# A nanobody against an ArsR regulator, side chain by side chain

The target, an ArsR-family transcriptional regulator from Actinomycetota: MDVFQAVADPVRRSMVERLADRGEATAGELSELAEQRFGIRQPTASKHLKVLREAGLVTSTVDAQRRVYRLEPGPLDDLAGWAARQTRFWNGRLDALERHLDSDGSTS

The starting nanobody: QLQLVESGGGLVQAGGSMRLSCAASGSIIFYPSGWHRQAPGKQRELVAAIFIRFIQYDDSVKGRFTISRDNTKNTVYLQMNSLKVEDTAVYYCARFGIFFSAVIYWGQGTQVTVSS

Structure prediction before any mutation:
């Protein structure tokens, strides 16, 4: 499973974002995230984690009988590099800024 | 909520150097981040971006500016050398979404003024 296929799914993107924000998370915490945001039950959340692991995006270790996941930076760096070469990623930031500045009537 | 605080701006003579810093209140290691600038009467534009090993510069600053970061301090730097009057702008630190979304967080900005 390549990195692009692995992050095409919104559940997996949310798991990656949680790991990016927190540095790490247990399998239970990621399963709870999937349930709360997407209604995904634990066995399906585990399949998502397997997809992320097989793509090389996450690694896990066992700590006190809990499985702890962390992001691998290399595949994410490759994804960002590819996107920047294609992209509207950097150009899209201006469009979002313009909408933010224009649409909120409570500037200051 | 992540906060970004720029520092290091000020007045400098053309040909001079200046280093900007952006301290983040949380981890930025897994997010693209960078510097933008807005000159008077112009729209905000990207100056430099960094994500892990990926680095990109606007053509107007290549060879003169260097972006770097210190992940242990959650800080992004912009070293600006050979400054020109046209580099005068408010410089903003930014952190992007990990999956090519728009910029999620902006700093308050720091003024850089290059005098001739």
């Amino acid at each position: 499973m390549d990195v692009f296929q692995a992050v095409a799914d919104p559940v997996r993107r949310s798991m990656v974002e949680r790991l990016a924000d927190r540095g790490e998370a247990t399998a239970g915490e990621l399963s709870e995230l999937a349930e709360q945001r997407f209604g995904i039950r634990q066995p399906t959340a585990s399949k998502h984690l397997k997809v992320l692991r097989e793509a090389g995006l996450v690694t896990s270790t066992v700590d006190a009988q809990r499985r702890v996941y962390r992001l691998e930076p290399g595949p994410l760096d490759d994804l960002a590099g590819w996107a920047a070469r294609q992209t509207r990623f950097w150009n899209g930031r201006l469009d979002a800024l313009e909408r933010h500045l224009d649409s909120d009537g409570s500037t200051s | 909520q992540l906060q970004l605080v720029e520092s290091g701006g000020g007045l400098v003579q053309a040909g001079g150097s200046m280093r900007l810093s952006c301290a983040a209140s949380g981890s930025i290691i897994f997010y693209p981040s960078g510097w933008h600038r807005q000159a008077p009467g112009k729209q905000r534009e990207l100056v430099a971006a960094i994500f892990i090993r990926f680095i990109q510069y606007d053509d107007s600053v290549k060879g003169r500016f260097t972006i770097s970061r210190d992940n242990t301090k959650n800080t992004v730097y912009l070293q600006m050398n050979s400054l020109k009057v046209e580099d005068t702008a408010v410089y903003y630190c930014a952190r992007f979404g990990i999956f090519f979304s728009a910029v999620i967080y902006w700093g308050q900005g720091t003024q850089v003024t290059v005098s001739s």

The site was mostly helical. The binder's first antigen-binding loop, CDR1, sat by target Ala20, Asp21 and Pro73. CDR2 lay along the helix carrying target Leu76, Asp77 and Ala80, while CDR3 reached from target Val7 to Phe89 and Trp90. Numbering is sequential along each chain and follows no antibody scheme.

All structures and outcomes here were computed rather than measured, and may not reflect real binding. Each mutant was built on the best design so far, called the baseline, and compared with it.

## The nonpolar contacts of CDR3 and CDR1

Introduced into the starting binder, F96L+I98L was a large setback for predicted binding. Binder Phe96 had rested against target Phe89 and Trp90, and binder Ile98 against target Glu17 and Leu76. The mutant could not be placed reliably. Both positions stayed hydrophobic, so shape may have mattered, though neither replacement could be singled out.

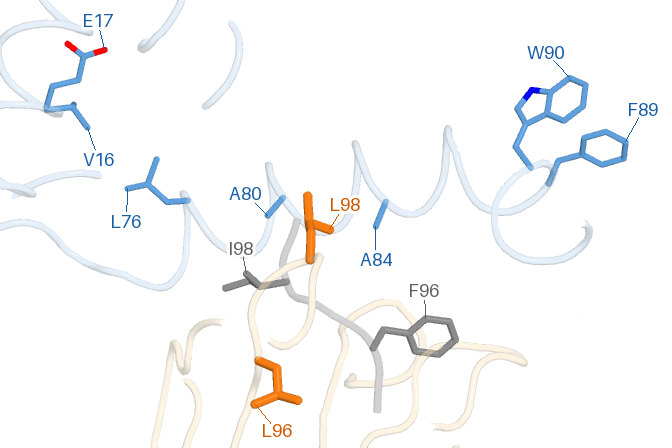
F96L+I98L, with old side chains in gray, new ones in orange and target residues, including Glu17, Leu76, Phe89 and Trp90, in blue. Here and below, any dashes link polar atoms that lie close in one sampled model; the text follows the consensus of the predictions, so the two can differ.

When the binder took on S27Y+F30L, the modelled result was a large loss of binding. Binder Ser27 had only grazed target Ala20, whereas binder Phe30 had nestled against target Ala20, Leu71 and Pro73. No dependable pose emerged. Added bulk at 27, the missing ring at 30 or both could have been responsible.

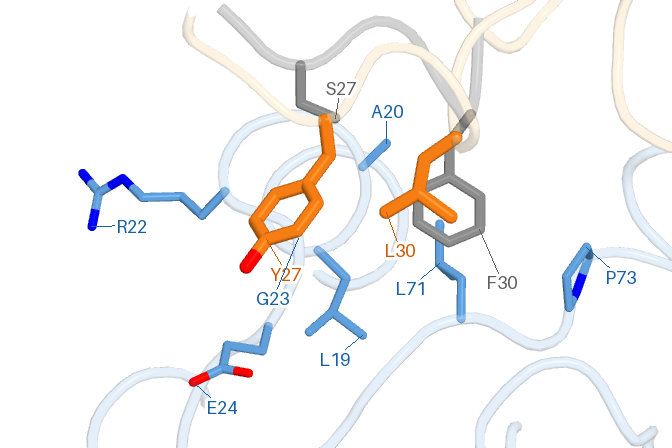
S27Y+F30L, shown with target Ala20, Leu71 and Pro73.

## The helical face and its flanks

The model suggested that F54H enhanced recognition of the target. Binder Phe54 had hydrogen-bonded to target Asp77 through its backbone and leaned on target Gly81, Ala84 and Trp90. The pose shifted, with His54 hydrogen-bonding to Asp77 and lying against target Ala80 and Gly81, and binder Pro32 meeting target Trp90. A smaller, polar ring plausibly suited the acidic neighbor. This mutant became the baseline.

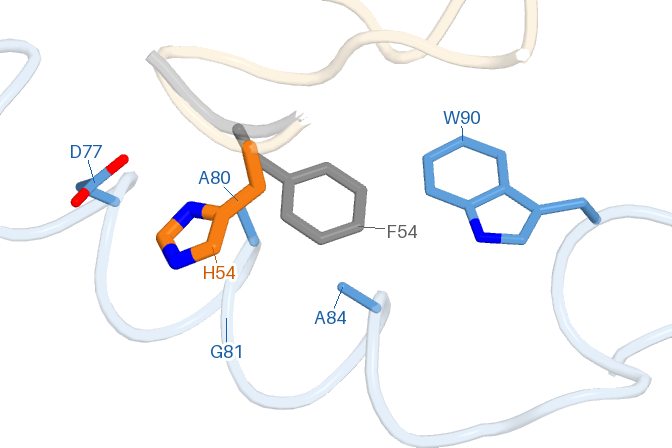
F54H, shown with target Asp77, Ala80, Gly81, Ala84 and Trp90.

Predicted affinity for the F100L mutant stayed about the same. Binder Phe100 had contacted target Ala83, Phe89 and Leu97. Leucine kept the first two and added target Trp82 and Trp90, suggesting that this patch could accept a nonpolar side chain without a ring. The baseline kept Phe100.

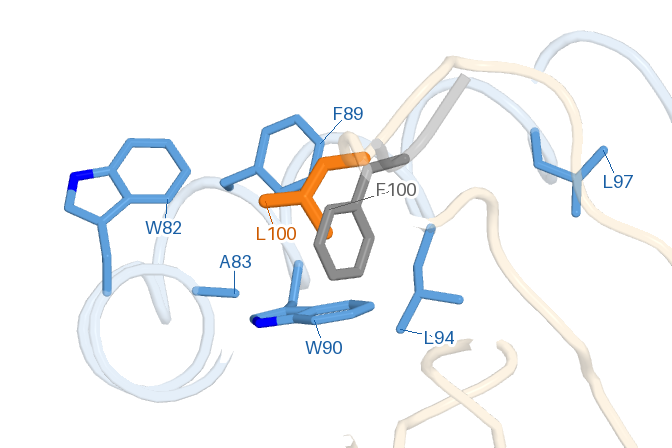
F100L, shown with target Trp82, Ala83, Phe89, Trp90 and Leu97.

For the F30V mutant, computed binding was far weaker than the baseline's. Binder Phe30 had spanned target Ala20, Leu71, Pro73 and Leu76, and with valine the binder's placement became uncertain. Valine is also hydrophobic, but was probably too short to bridge that patch.

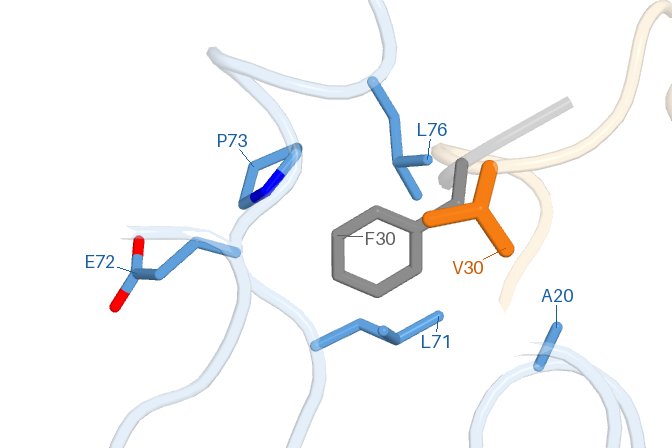
F30V, shown with target Ala20, Leu71, Pro73 and Leu76.

## Around target Asp21 and Leu76

Modelled against the target, Y31N+I52G placed far below the baseline. Binder Tyr31 had covered target Ala20 and hydrogen-bonded to target Asp21, while binder Ile52 had lain across target Leu76, Asp77 and Ala80. The mutant had no convincing pose. Both replacements removed contact surface, and glycine may also have loosened CDR2.

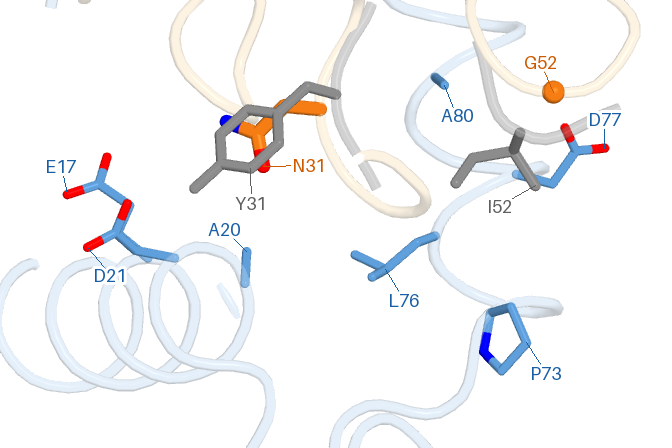
Y31N+I52G, shown with target Ala20, Asp21, Leu76 and Asp77.

Introduced into the baseline, Y31N+I52F was a setback for predicted binding. In a shifted pose, binder Asn31 only brushed target Ala20 and lacked tyrosine's bond to target Asp21. Binder Phe52 kept isoleucine's partners and added target Pro73. The drop was smaller than with Y31N+I52G, so alongside Asn31, a large hydrophobic residue at 52 appeared preferable to glycine.

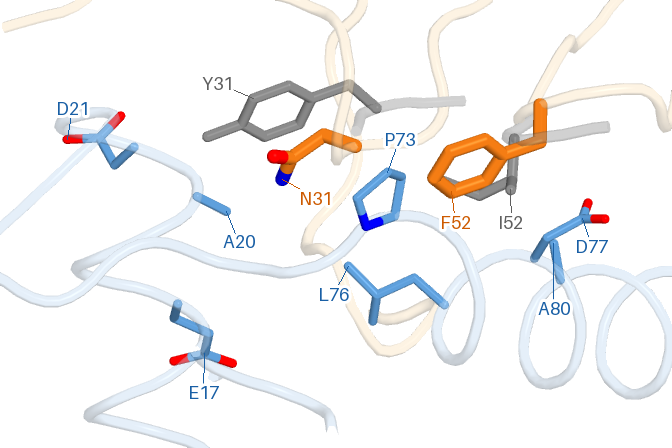
Y31N+I52F, shown with target Ala20, Asp21, Pro73 and Leu76.

Giving the binder I98A+F99L brought a steep loss of expected binding. Binder Ile98 had made only glancing contacts in this baseline, but binder Phe99 had sat among target Val7, Arg13, Val16, Glu17 and Leu79. No trustworthy pose remained. Shrinking both side chains may have left this region underfilled, though their effects were not separated.

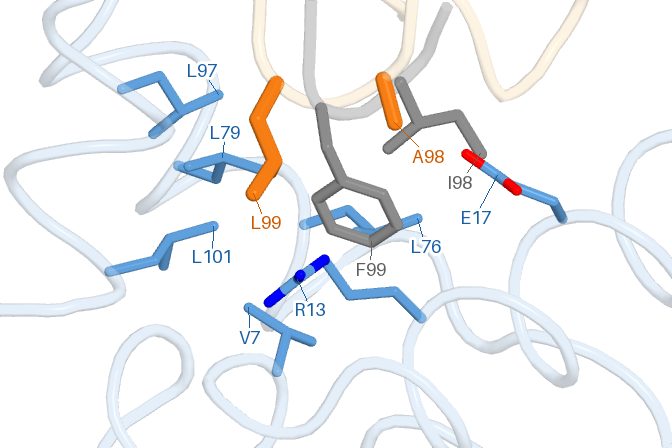
I98A+F99L laid onto the baseline's pose, with target Val7, Arg13, Glu17 and Leu79.

The model suggested that Y31W hindered recognition of the target. Binder Trp31 lay against target Glu17, Ala20 and Asp21, but tyrosine's hydrogen bond to Asp21 was gone, as were bonds from binder Ser27 and His36 to the target backbone. Neither asparagine nor tryptophan had reproduced the Asp21 bond, which hinted that the reach of tyrosine's hydroxyl mattered more than ring area.

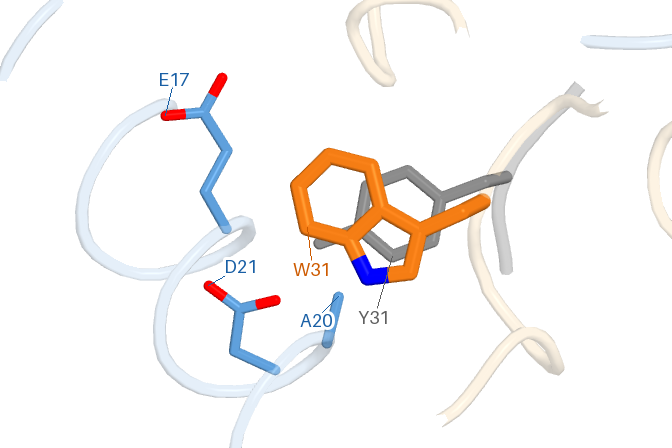
Y31W, shown with target Glu17, Ala20 and Asp21.

## Around target Trp90

Predicted affinity for the P32S mutant went down sharply. Binder Pro32 had pressed against target Trp90, and the serine version could not be positioned with confidence. Proline both stiffens a loop and offers a nonpolar face to aromatic rings, and losing either property might have explained the drop.

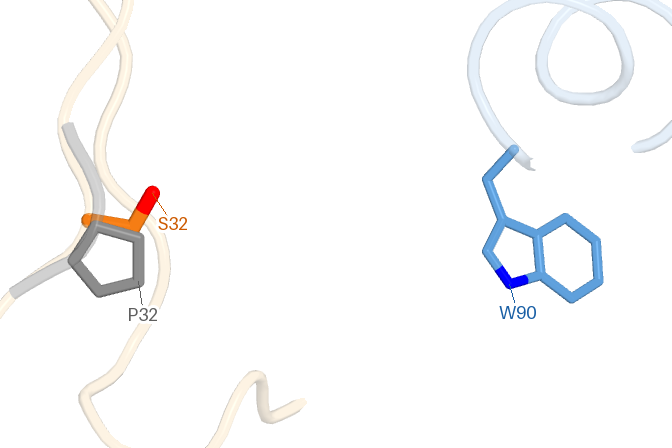
P32S, shown with target Trp90.

The S101G mutant's computed binding was about on par with the baseline's. Binder Ser101 had skimmed target Glu98, and glycine made similarly faint contact with target Gly92 and Arg93. The side chain seemed to contribute little, and the replacement was not carried forward.

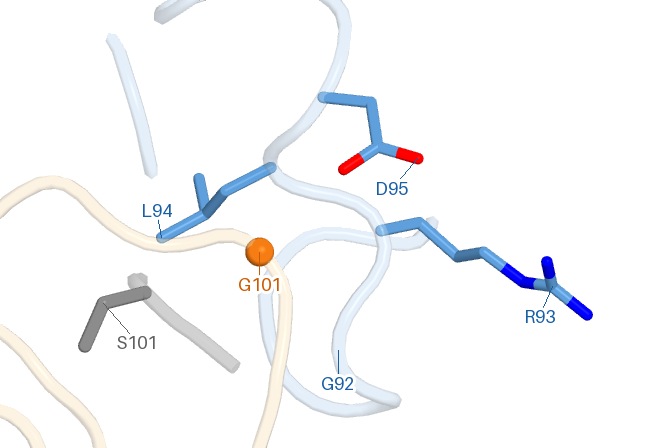
S101G, with the old binder laid onto the new pose, beside target Gly92, Arg93, Leu94 and Asp95.

The prediction for S27E+F96E put it far below the baseline. Binder Ser27 had hydrogen-bonded to the backbone of target Ala20, and binder Phe96 had lightly touched target Phe89, Trp90 and Gly92. The mutant's pose was unresolved. Burying a charge beside those rings could have been costly, but so could disturbing the serine's bond.

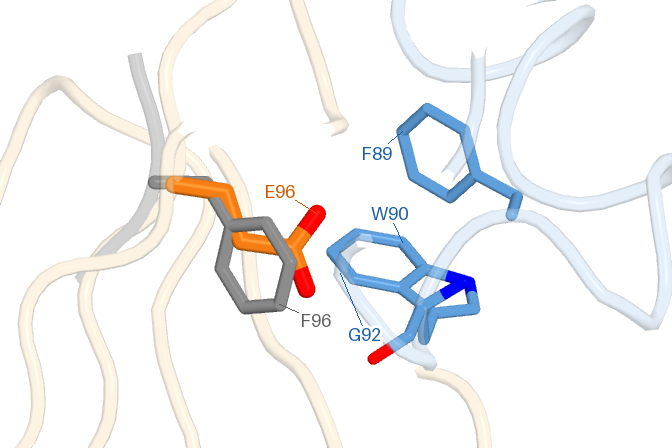
F96E, with the mutant laid onto the baseline's pose, beside target Phe89, Trp90 and Gly92.

## The CDR2 contact and its CDR1 neighbors

Introduced into the baseline, I52L was an improvement for predicted binding. Binder Leu52 kept isoleucine's contacts with target Leu76 and Asp77, though not Ala80. Nearby, binder Arg53 regained a salt bridge with target Asp77, and binder His54 bonded to the backbone of target Gly81. Leucine's different branching may have helped the loop settle, although both interactions had also appeared in the lower-ranked Y31N+I52F. I52L joined F54H in the baseline.

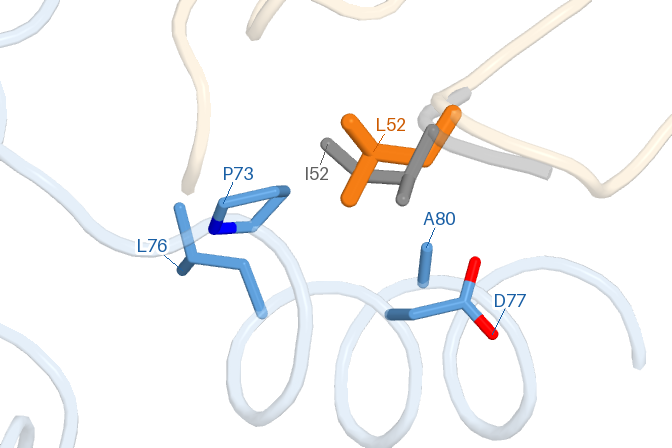
I52L, shown with target Pro73, Leu76, Asp77 and Ala80.

When the binder took on I29R+S33F, modelled binding improved greatly. Binder Ile29 had had no stable target contact, and Arg29 only grazed target Pro73. Binder Phe33, like the serine before it, scarcely reached target Trp90. These contacts did not explain the gain, and neither replacement could be credited alone. Both entered the baseline.

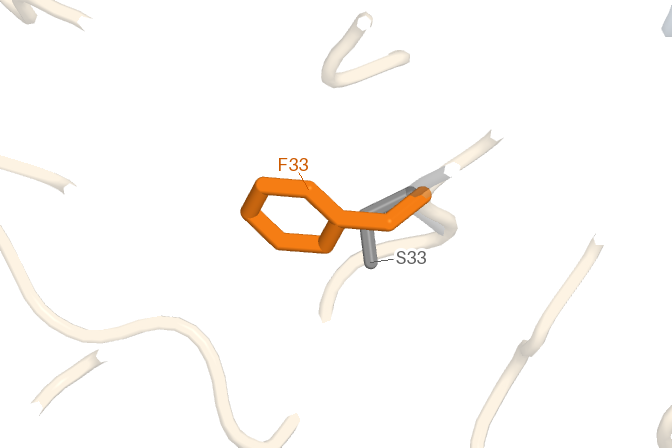
S33F, with no target residue close enough to be drawn.

## CDR3 and the rim of the site

The model suggested that Q56G+F100D severely hindered recognition of the target. Binder Gln56 had brushed target Ala84 and Trp90, while binder Phe100 had fitted against target Ala83, Phe89, Trp90 and Leu97. The pose moved, and neither new residue held a lasting contact. Aspartate was probably a poor match for that nonpolar patch, though the glycine may have contributed too.

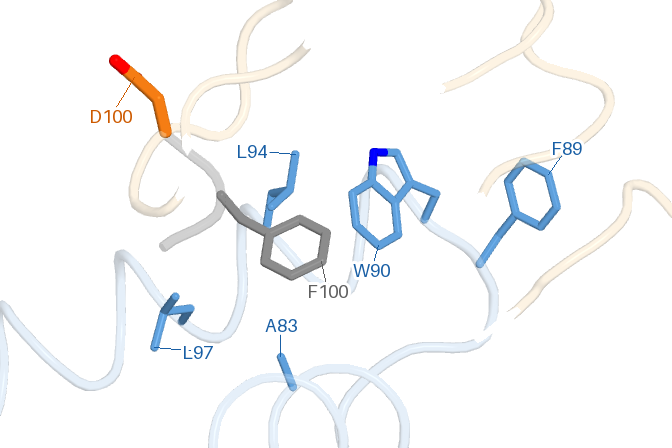
F100D, shown with target Ala83, Phe89, Trp90 and Leu97.

Predicted affinity for the A102H mutant went down. Binder Ala102 had just reached target Asp95 and Glu98, whereas histidine found no consistent partner. Binder His36 also lost its bond to the backbone of target Trp90, and binder Ile98 its contact with target Glu17. The larger residue may have nudged CDR3 out of place.

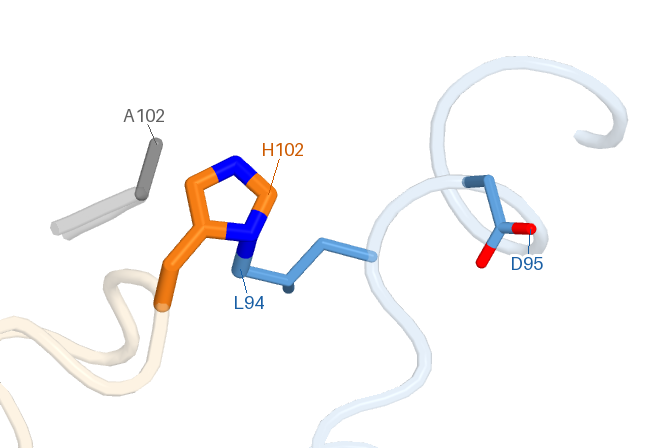
A102H, shown with target Leu94 and Asp95.

## The whole interface

The best design carried I29R+S33F+I52L+F54H. It was predicted to bind far better than the start, and its interface was modelled with confidence.

Its sequence: QLQLVESGGGLVQAGGSMRLSCAASGSIRFYPFGWHRQAPGKQRELVAAIFLRHIQYDDSVKGRFTISRDNTKNTVYLQMNSLKVEDTAVYYCARFGIFFSAVIYWGQGTQVTVSS

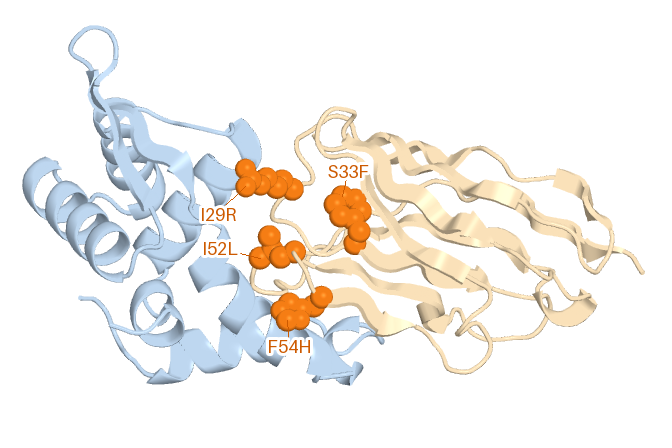
The final complex, with the target in pale blue, the binder in pale orange and the side chains of I29R+S33F+I52L+F54H as orange spheres.

The predictions favored broad nonpolar coverage: binder Phe30 across target Ala20, Leu71, Pro73 and Leu76, binder Pro32 against target Trp90, and phenylalanine or leucine at binder position 100 beside target Phe89. They also supported keeping binder Phe96, Ile98 and Phe99, although these were only changed in pairs.

At the target's acidic residues, they favored well-placed polar partners: binder Tyr31 for Asp21, and binder Arg53 and His54 for Asp77, with Leu52 alongside. Binder Arg29 and Phe33 were favored together, for reasons the contacts left open.

The replacements to avoid, on these predictions, were smaller side chains at binder position 30, serine at 32, those that gave up Tyr31's hydrogen bond, and histidine at 102. Paired replacements also argued, less directly, against glycine at 52 and acidic residues at 96 or 100, where the binder faced the target's aromatic rings.